Researcher: This site on a BrnT family toxin from Actinomycetes mixes nonpolar side chains and exposed strand backbone with charged groups. A binder has to cover the greasy parts without leaving polar atoms stranded.

The target sequence is MGFEWPDWAIAHLVGVEPSEVRQVLAASRRWPRPAFDGQVAVLTVWGRTTAGRPLIVVTRQRDDWTWVIIGARALRAEELAQFEEWESGNTA

The starting minibinder, 68 residues long, is MSPIERHVRDLRRRPRLMAEYAAAIAETLRQAGEPAYTLDEWLAMSDAELVAELEEYFRKHGPRFPLR

Co-folded model of the target and the binder:
């Protein structure tokens, strides 16, 4: 699986470094969540960096083998609570 | 054709994406204590049924984070 990094996507990293995005995408534990804004379907990926920082990375599939990074940011408090619930439930 | 109908047509042509969607949605539904369809069950749905299921998922469970 390959990831593409358009130059404009780096501008959509809000308080997040590209290395942090790569860490989330490479992690063994990730929570992919399809999302739809009424026009465009994207795949969001919730996960932690190596340092444990919880992020949401937004991707869109270009083809069956290639994902385009669209943006990323840290999880908000309500998102973090949901993510932590998922992390704890994943042991069951 | 609506945007979500187009998305379903794309999923039919992209078996790896379809499998990824089925697994990701099942994980969210399991987290919520709701029953989930297997990949085989998704593949057996008509396009109209799949549109309805995706619309329900996006409405109830989709992250509220538009990029635009």
């Amino acid at each position: 699986m390959g990831f593409e990094w358009p130059d404009w996507a780096i501008a959509h990293l809000v308080g997040v470094e590209p290395s942090e995005v790569r860490q989330v995408l490479a992690a063994s534990r990730r929570w992919p969540r399809p999302a739809f804004d009424g026009q465009v379907a994207v795949l969001t990926v919730w996960g932690r960096t190596t340092a444990g920082r919880p992020l949401i990375v937004v991707t869109r599939q270009r083809d069956d083998w290639t994902w385009v990074i669209i943006g990323a940011r840290a999880l908000r408090a309500e998102e973090l609570a949901q993510f932590e619930e998922w992390e704890s439930g994943n042991t069951a | 054709m609506s945007p979500i109908e187009r998305h379903v047509r794309d999923l039919r042509r992209r078996p790896r994406l379809m499998a990824e969607y089925a697994a990701a949605i099942a994980e969210t539904l399991r987290q919520a204590g709701e029953p989930a369809y297997t990949l085989d069950e998704w593949l057996a749905m008509s396009d109209a049924e799949l549109v309805a299921e995706l619309e329900e998922y996006f409405r109830k469970h989709g992250p509220r984070f538009p990029l635009r």

Modeller: Every structure and outcome here is a computed prediction, with no assay behind it. Each candidate is compared with the baseline, the best design so far. Residues are the binder's unless assigned to the target.

Researcher: What does R16M do in helix 2?

Modeller: Predicted binding is about the same, so Arg16 stays. Arginine lies against target Asp64 and Trp65, whereas methionine finds no lasting partner. That suggests these contacts contribute little.

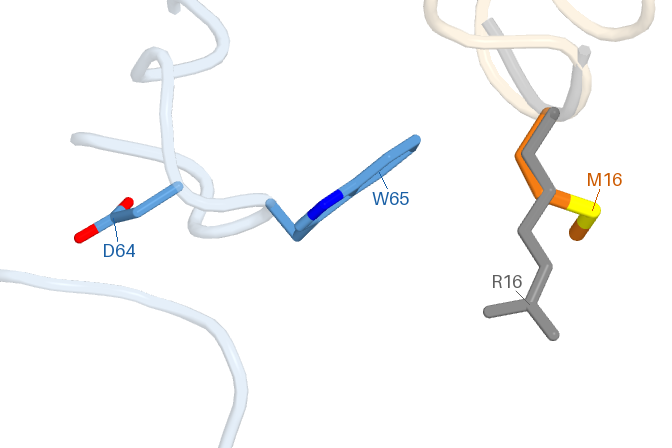
R16M is shown with the old side chain in gray, the new in orange, and target Asp64 and Trp65 in blue. Here and below, any dashes link polar atoms that lie close in one sampled model; the text follows the consensus of the predictions, so the two can differ.

Researcher: And H7Y, in helix 1?

Modeller: It comes out behind in the prediction. His7 rests on target Ala41, and the larger tyrosine may not fit there, but this candidate's placement is too uncertain to tell.

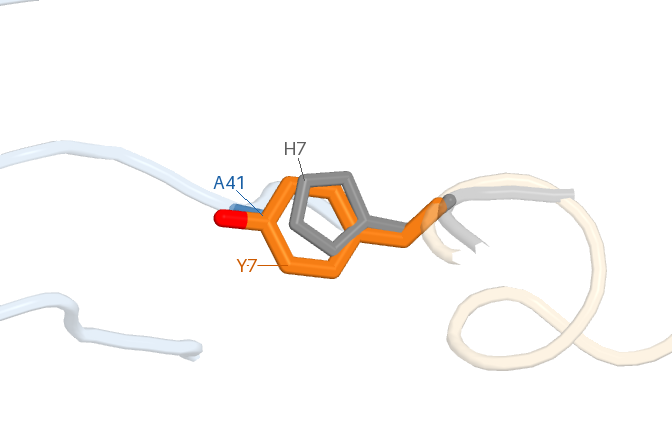
H7Y is overlaid on the earlier design's pose, beside target Ala41.

Researcher: What about E20F, in helix 2?

Modeller: This candidate is predicted to bind better and becomes the baseline. Glutamate only grazes target Pro32 and Leu43, while phenylalanine settles against both. An aromatic ring probably suits this nonpolar patch better than a carboxylate, which prefers water.

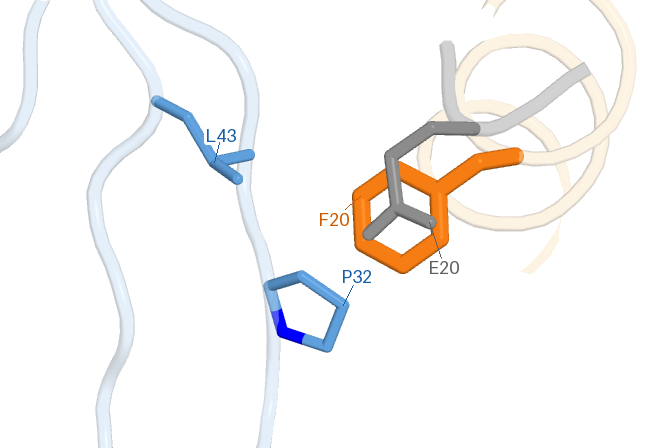
E20F appears with target Pro32 and Leu43.

Researcher: How does P66S fare, in the tail loop?

Modeller: The modelled interaction gets stronger, and Ser66 is carried forward. The backbone hydrogen bond to target Arg73 remains, and the backbones of Ser66 and Arg68 now bond to target Arg76. Removing proline's constraint may let the tail adjust, although Leu67 leaves target Ile70.

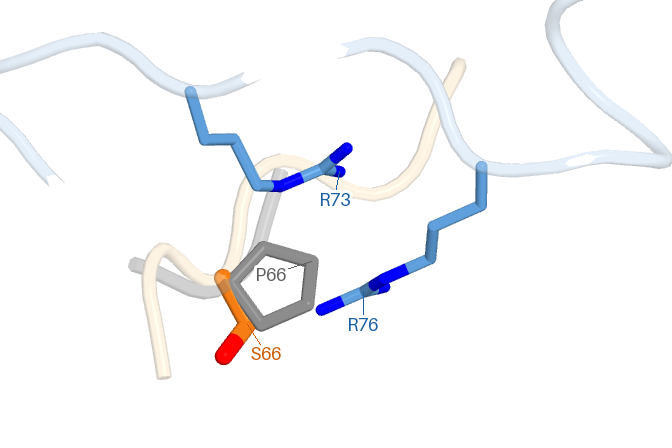
P66S is drawn with target Arg73 and Arg76.

Researcher: What happens with I4L, in helix 1?

Modeller: It comes out roughly level in the prediction, and Ile4 stays. Both isomers lean on target Phe36, which seems indifferent to where the side chain branches.

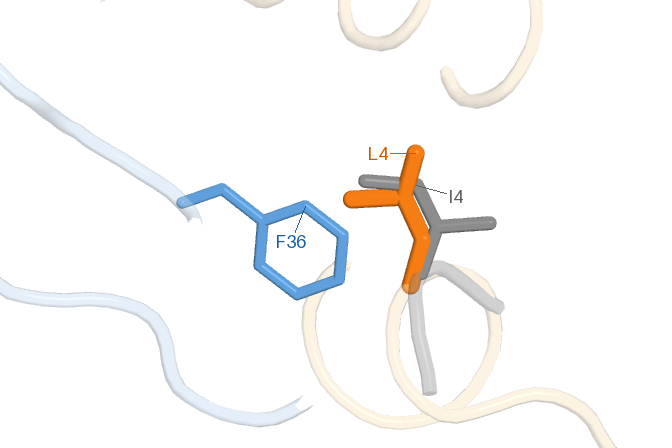
I4L is shown beside target Phe36.

Researcher: And H61E, in helix 4?

Modeller: It is predicted to bind worse. The backbone hydrogen bond to target Arg33 survives, but Phe65 loses target Ala35 and Phe36, and Ser66 loses its bond to target Arg76. The cost appears indirect, through a disturbed tail.

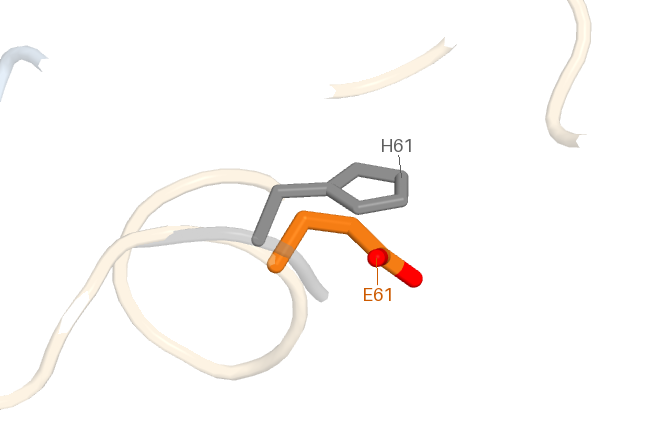
H61E is shown with no target residue near enough to draw.

Researcher: What does P63A do in the tail?

Modeller: The modelled interaction gets much weaker. Pro63 nestles against target Arg33, Ala35 and Trp46. Alanine holds none of them steadily, and Ser66's bond to target Arg76 goes too. Proline's ring probably supplies both a fitting surface and a backbone bend that positions the tail.

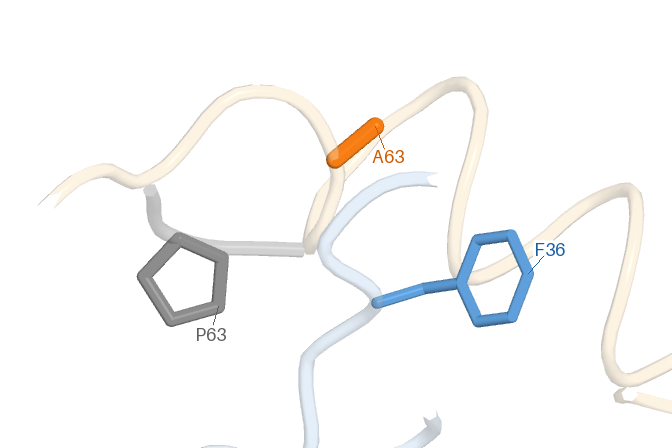
P63A appears with target Phe36, the old binder overlaid on the new pose.

Researcher: And L67Q, further along?

Modeller: That falls far behind in the prediction. In this baseline, Leu67 sits against target His12, Gly71 and Ala72. Glutamine has no stable contact, and the tail's backbone bonds to target Arg73 and Arg76 disappear. Leucine likely acts as a hydrophobic anchor that a polar amide cannot replace.

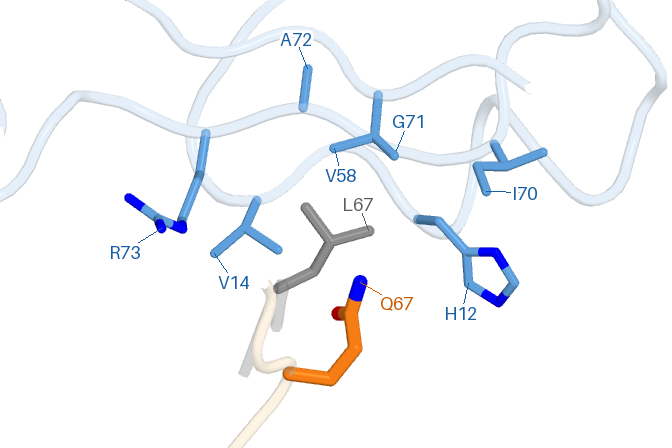
L67Q is drawn with target residues including His12, Gly71, Ala72 and Arg73.

Researcher: What about P63D?

Modeller: Predicted binding is worse. Aspartate gives up proline's contact with target Ala35 but forms a salt bridge to target Arg33 and hydrogen bonds to target Thr44 and Trp46. Meanwhile Tyr57 loses its bond to target Pro34, and Phe65 leaves target Ala35 and Phe36. The new polar bonds apparently fail to repay those losses.

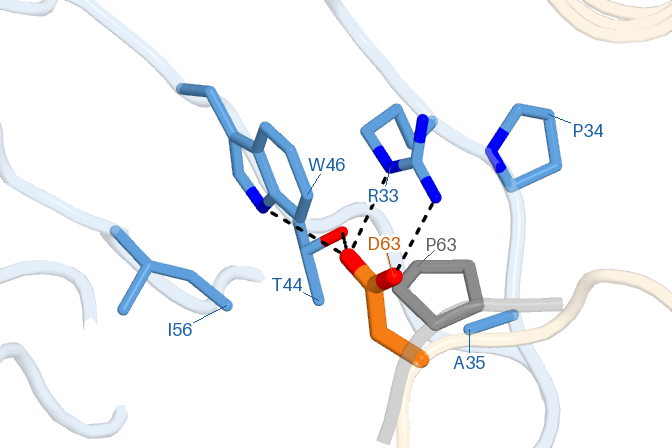
P63D is shown among target residues including Arg33, Ala35, Thr44 and Trp46.

Researcher: How do T28D, P63Y and F65N fare together?

Modeller: They are predicted to bind much worse, and no reliable pose emerges. In the baseline, Thr28 of helix 2 skims target Trp31 and Arg33, while Phe65 covers target Ala35, Phe36, Asp37, Val42 and Val58. Replacing both Phe65 and Pro63 could unseat the tail, but the three effects cannot be separated.

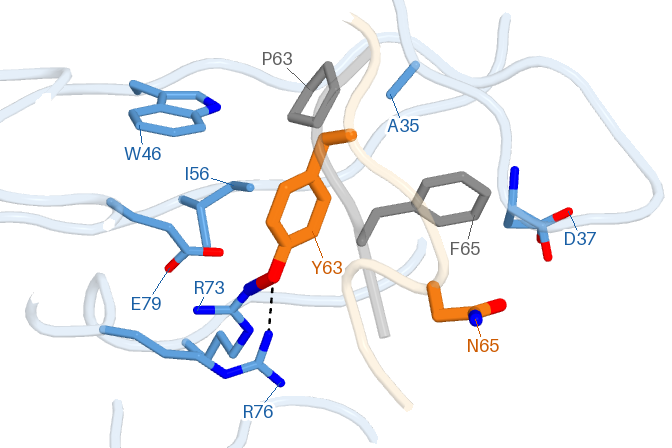
P63Y and F65N appear with target residues including Ala35, Asp37 and Trp46.

Researcher: What does A24M do in helix 2?

Modeller: The modelled interaction weakens. Methionine touches target Pro32 and Pro34 as alanine does, but Ile25, Glu27 and Gln31 lose their packing against target Pro34, Trp86 and Trp31, respectively. The extra bulk may prop the helix away.

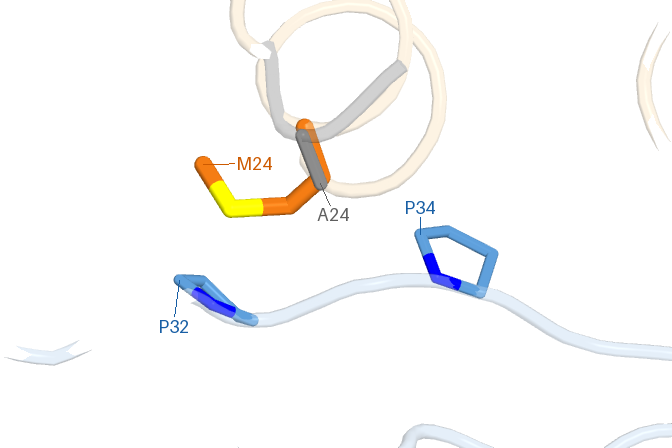
A24M is drawn beside target Pro32 and Pro34.

Researcher: And G62E, just after helix 4?

Modeller: It comes out behind in the prediction. Glycine hardly reaches target Pro34, whereas glutamate contacts target Ala35 and forms a salt bridge with target Arg33. However, Tyr57 lets go of target Pro34, and Pro63 of target Arg33. The charge pair seems to displace more useful contacts.

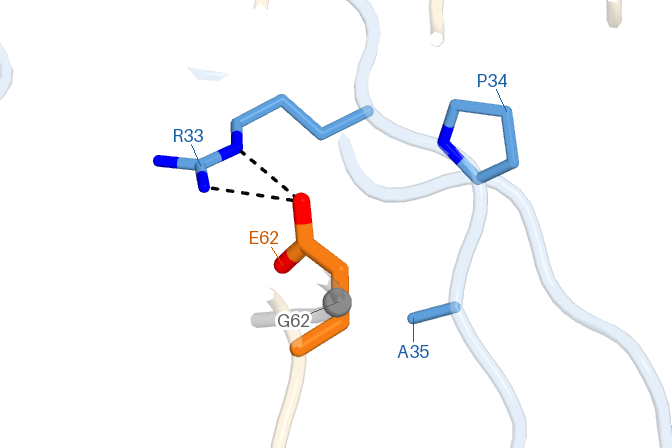
G62E is shown with target Arg33, Pro34 and Ala35.

Researcher: What about L17V, Y21R and I25Y, all in helix 2?

Modeller: Predicted binding is far worse. Val17 keeps leucine's contact with target Gln61 and adds a backbone bond to target Asp64, but loses target Trp67. Arg21 trades tyrosine's packing on target Pro34 for a bond to the backbone of target Val42. Tyr25 only brushes that proline, where isoleucine sits firmly. Reduced nonpolar coverage is a plausible cause, though no substitution is isolated.

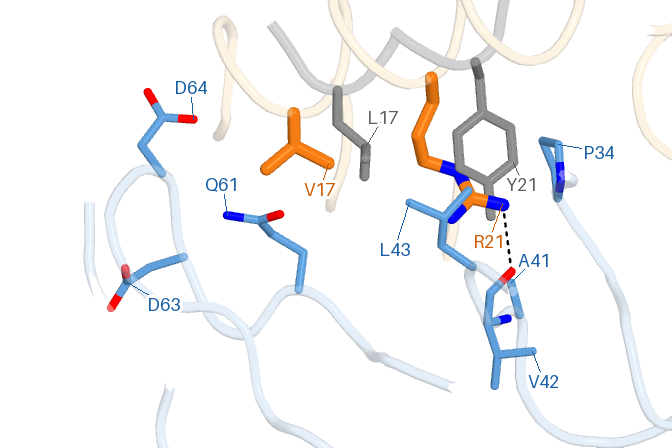
Y21R and L17V appear with target residues including Pro34, Val42, Gln61 and Asp64.

Researcher: What about L17R, I25V and G62A together?

Modeller: This candidate comes out ahead in the prediction, and all three enter the baseline. Arg17 loses leucine's contact with target Trp67 but adds a hydrogen bond to target Gln61. Val25 retains the contact with target Pro34, Ala62 reaches target Ala35, and Phe65 picks up target Thr44. The set may add contacts without crowding its neighbours, but no single substitution can take the credit.

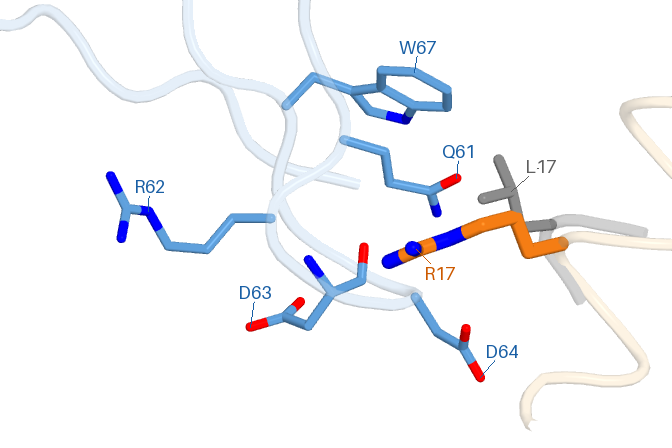
L17R is drawn with target Gln61, Arg62, Asp63, Asp64 and Trp67.

Researcher: How does T28M fare?

Modeller: The modelled interaction becomes much weaker. In the new baseline, Thr28 hydrogen-bonds to target Arg33. Methionine replaces that bond with packing against target Trp31 and Arg33, while Glu27 loses its bond to target Trp86 and Pro63 leaves target Trp46. Both the missing hydroxyl and the added length could matter.

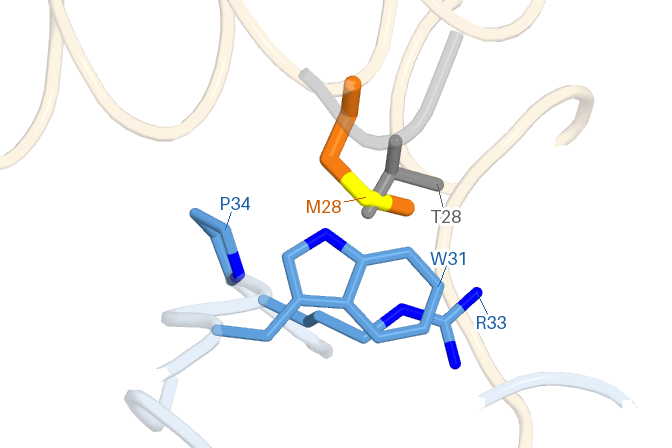
T28M is shown with target Trp31, Arg33 and Pro34.

Researcher: And Y21W and A24R in helix 2, with R64V in the tail?

Modeller: Together they land far behind in the prediction. Trp21 keeps target Pro34 and adds target Ala41 and Val42. Arg24 keeps target Pro32 and Pro34, and position 64 remains marginal. Yet Phe20 leaves target Pro32, Glu27 loses its bond to target Trp86, and Arg17 swaps its bond to target Gln61 for nearby partners. Crowding at position 24 would fit A24M, but this candidate cannot establish it.

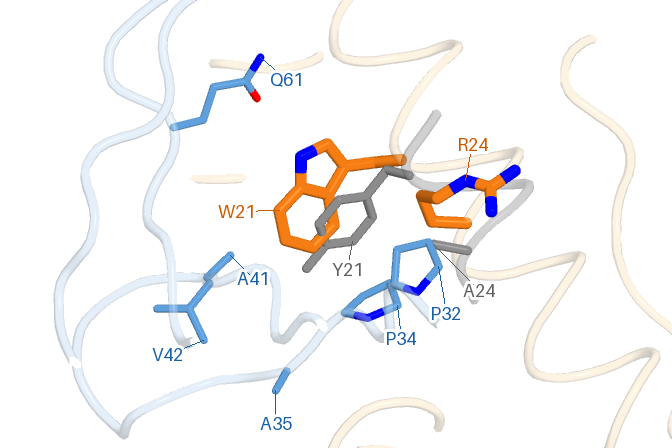
Y21W and A24R appear with target residues including Pro32, Pro34, Ala41 and Val42.

Researcher: What does P63D do on the current baseline?

Modeller: Here it is predicted to bind much worse. Proline's contacts with target Arg33, Ala35 and Trp46 vanish, this time with no lasting replacement, and Thr28 loses its bond to target Arg33. Aspartate's earlier polar contacts seem to depend on the surrounding sequence.

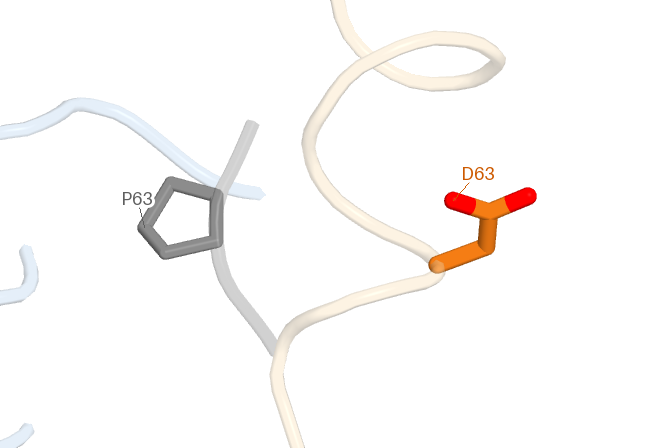
P63D is shown with the old binder overlaid on the new pose and no target residue near enough to draw.

Researcher: And T28V?

Modeller: Predicted binding drops sharply. Valine still touches target Arg33 but lacks threonine's hydrogen bond to it, and Arg17's bond to target Gln61 also goes. Since valine is nearly threonine's size, the missing hydroxyl is the likely cause, consistent with T28M.

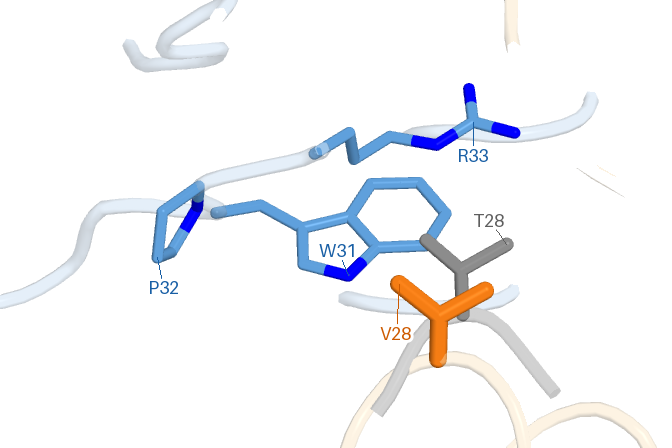
T28V is drawn with target Trp31, Pro32 and Arg33.

Researcher: What happens with Y57L, in helix 4?

Modeller: The modelled interaction gets far weaker. Tyrosine both lies against target Pro34 and hydrogen-bonds to its backbone, while leucine keeps only the packing. Val25 also leaves that proline, and Arg17 and Thr28 lose their hydrogen bonds, despite new contacts from Leu11 and Arg14. Tyrosine's reach and hydroxyl may help align the wider interface.

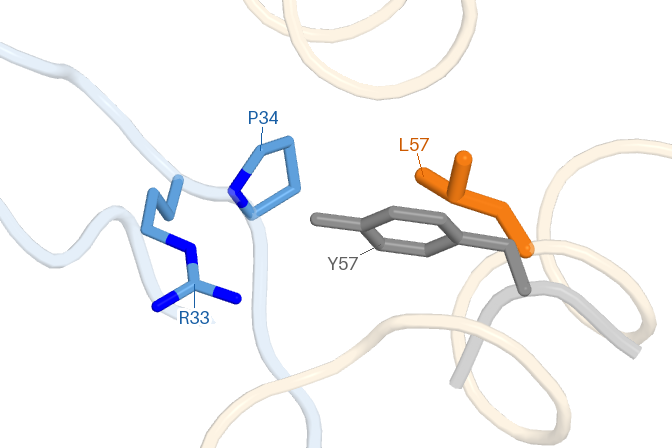
Y57L is shown beside target Arg33 and Pro34.

Researcher: Which design is best overall?

Modeller: The one carrying L17R, E20F, I25V, G62A and P66S. It is predicted to bind far better than the start, with a confidently modelled interface.

Its sequence is MSPIERHVRDLRRRPRRMAFYAAAVAETLRQAGEPAYTLDEWLAMSDAELVAELEEYFRKHAPRFSLR

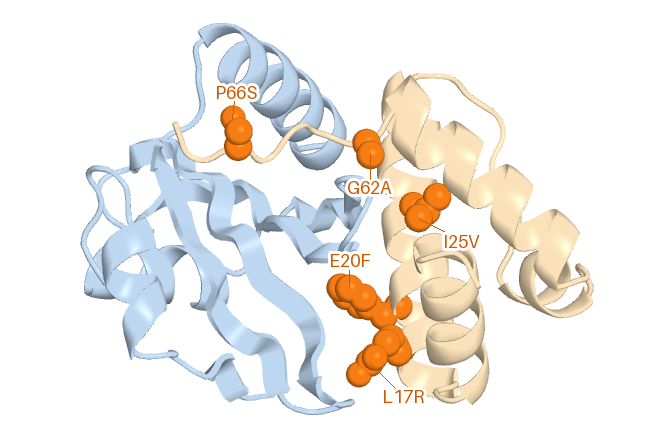
The final complex shows the target in pale blue and the binder in pale orange, with side chains that differ from the start as orange spheres.

Researcher: What does this target want from a binder?

Modeller: The predictions favor close nonpolar cover of target Pro32, Pro34 and Leu43, with aromatic Phe20 and small Ala24 alongside Tyr21 and Val25. They favor hydroxyls at Thr28 and Tyr57, bonding to target Arg33 and the backbone of target Pro34. In the tail, they favor rigid Pro63, hydrophobic Leu67, and Ser66, whose backbone meets target Arg73 and Arg76. Phe65 packs broadly, though its contribution is never isolated, and Arg17, Val25 and Ala62 are supported only as a set.

They disfavor bulk at position 24, tyrosine at 7, glutamine at 67 and acidic side chains at 61 to 63, even where a new salt bridge forms.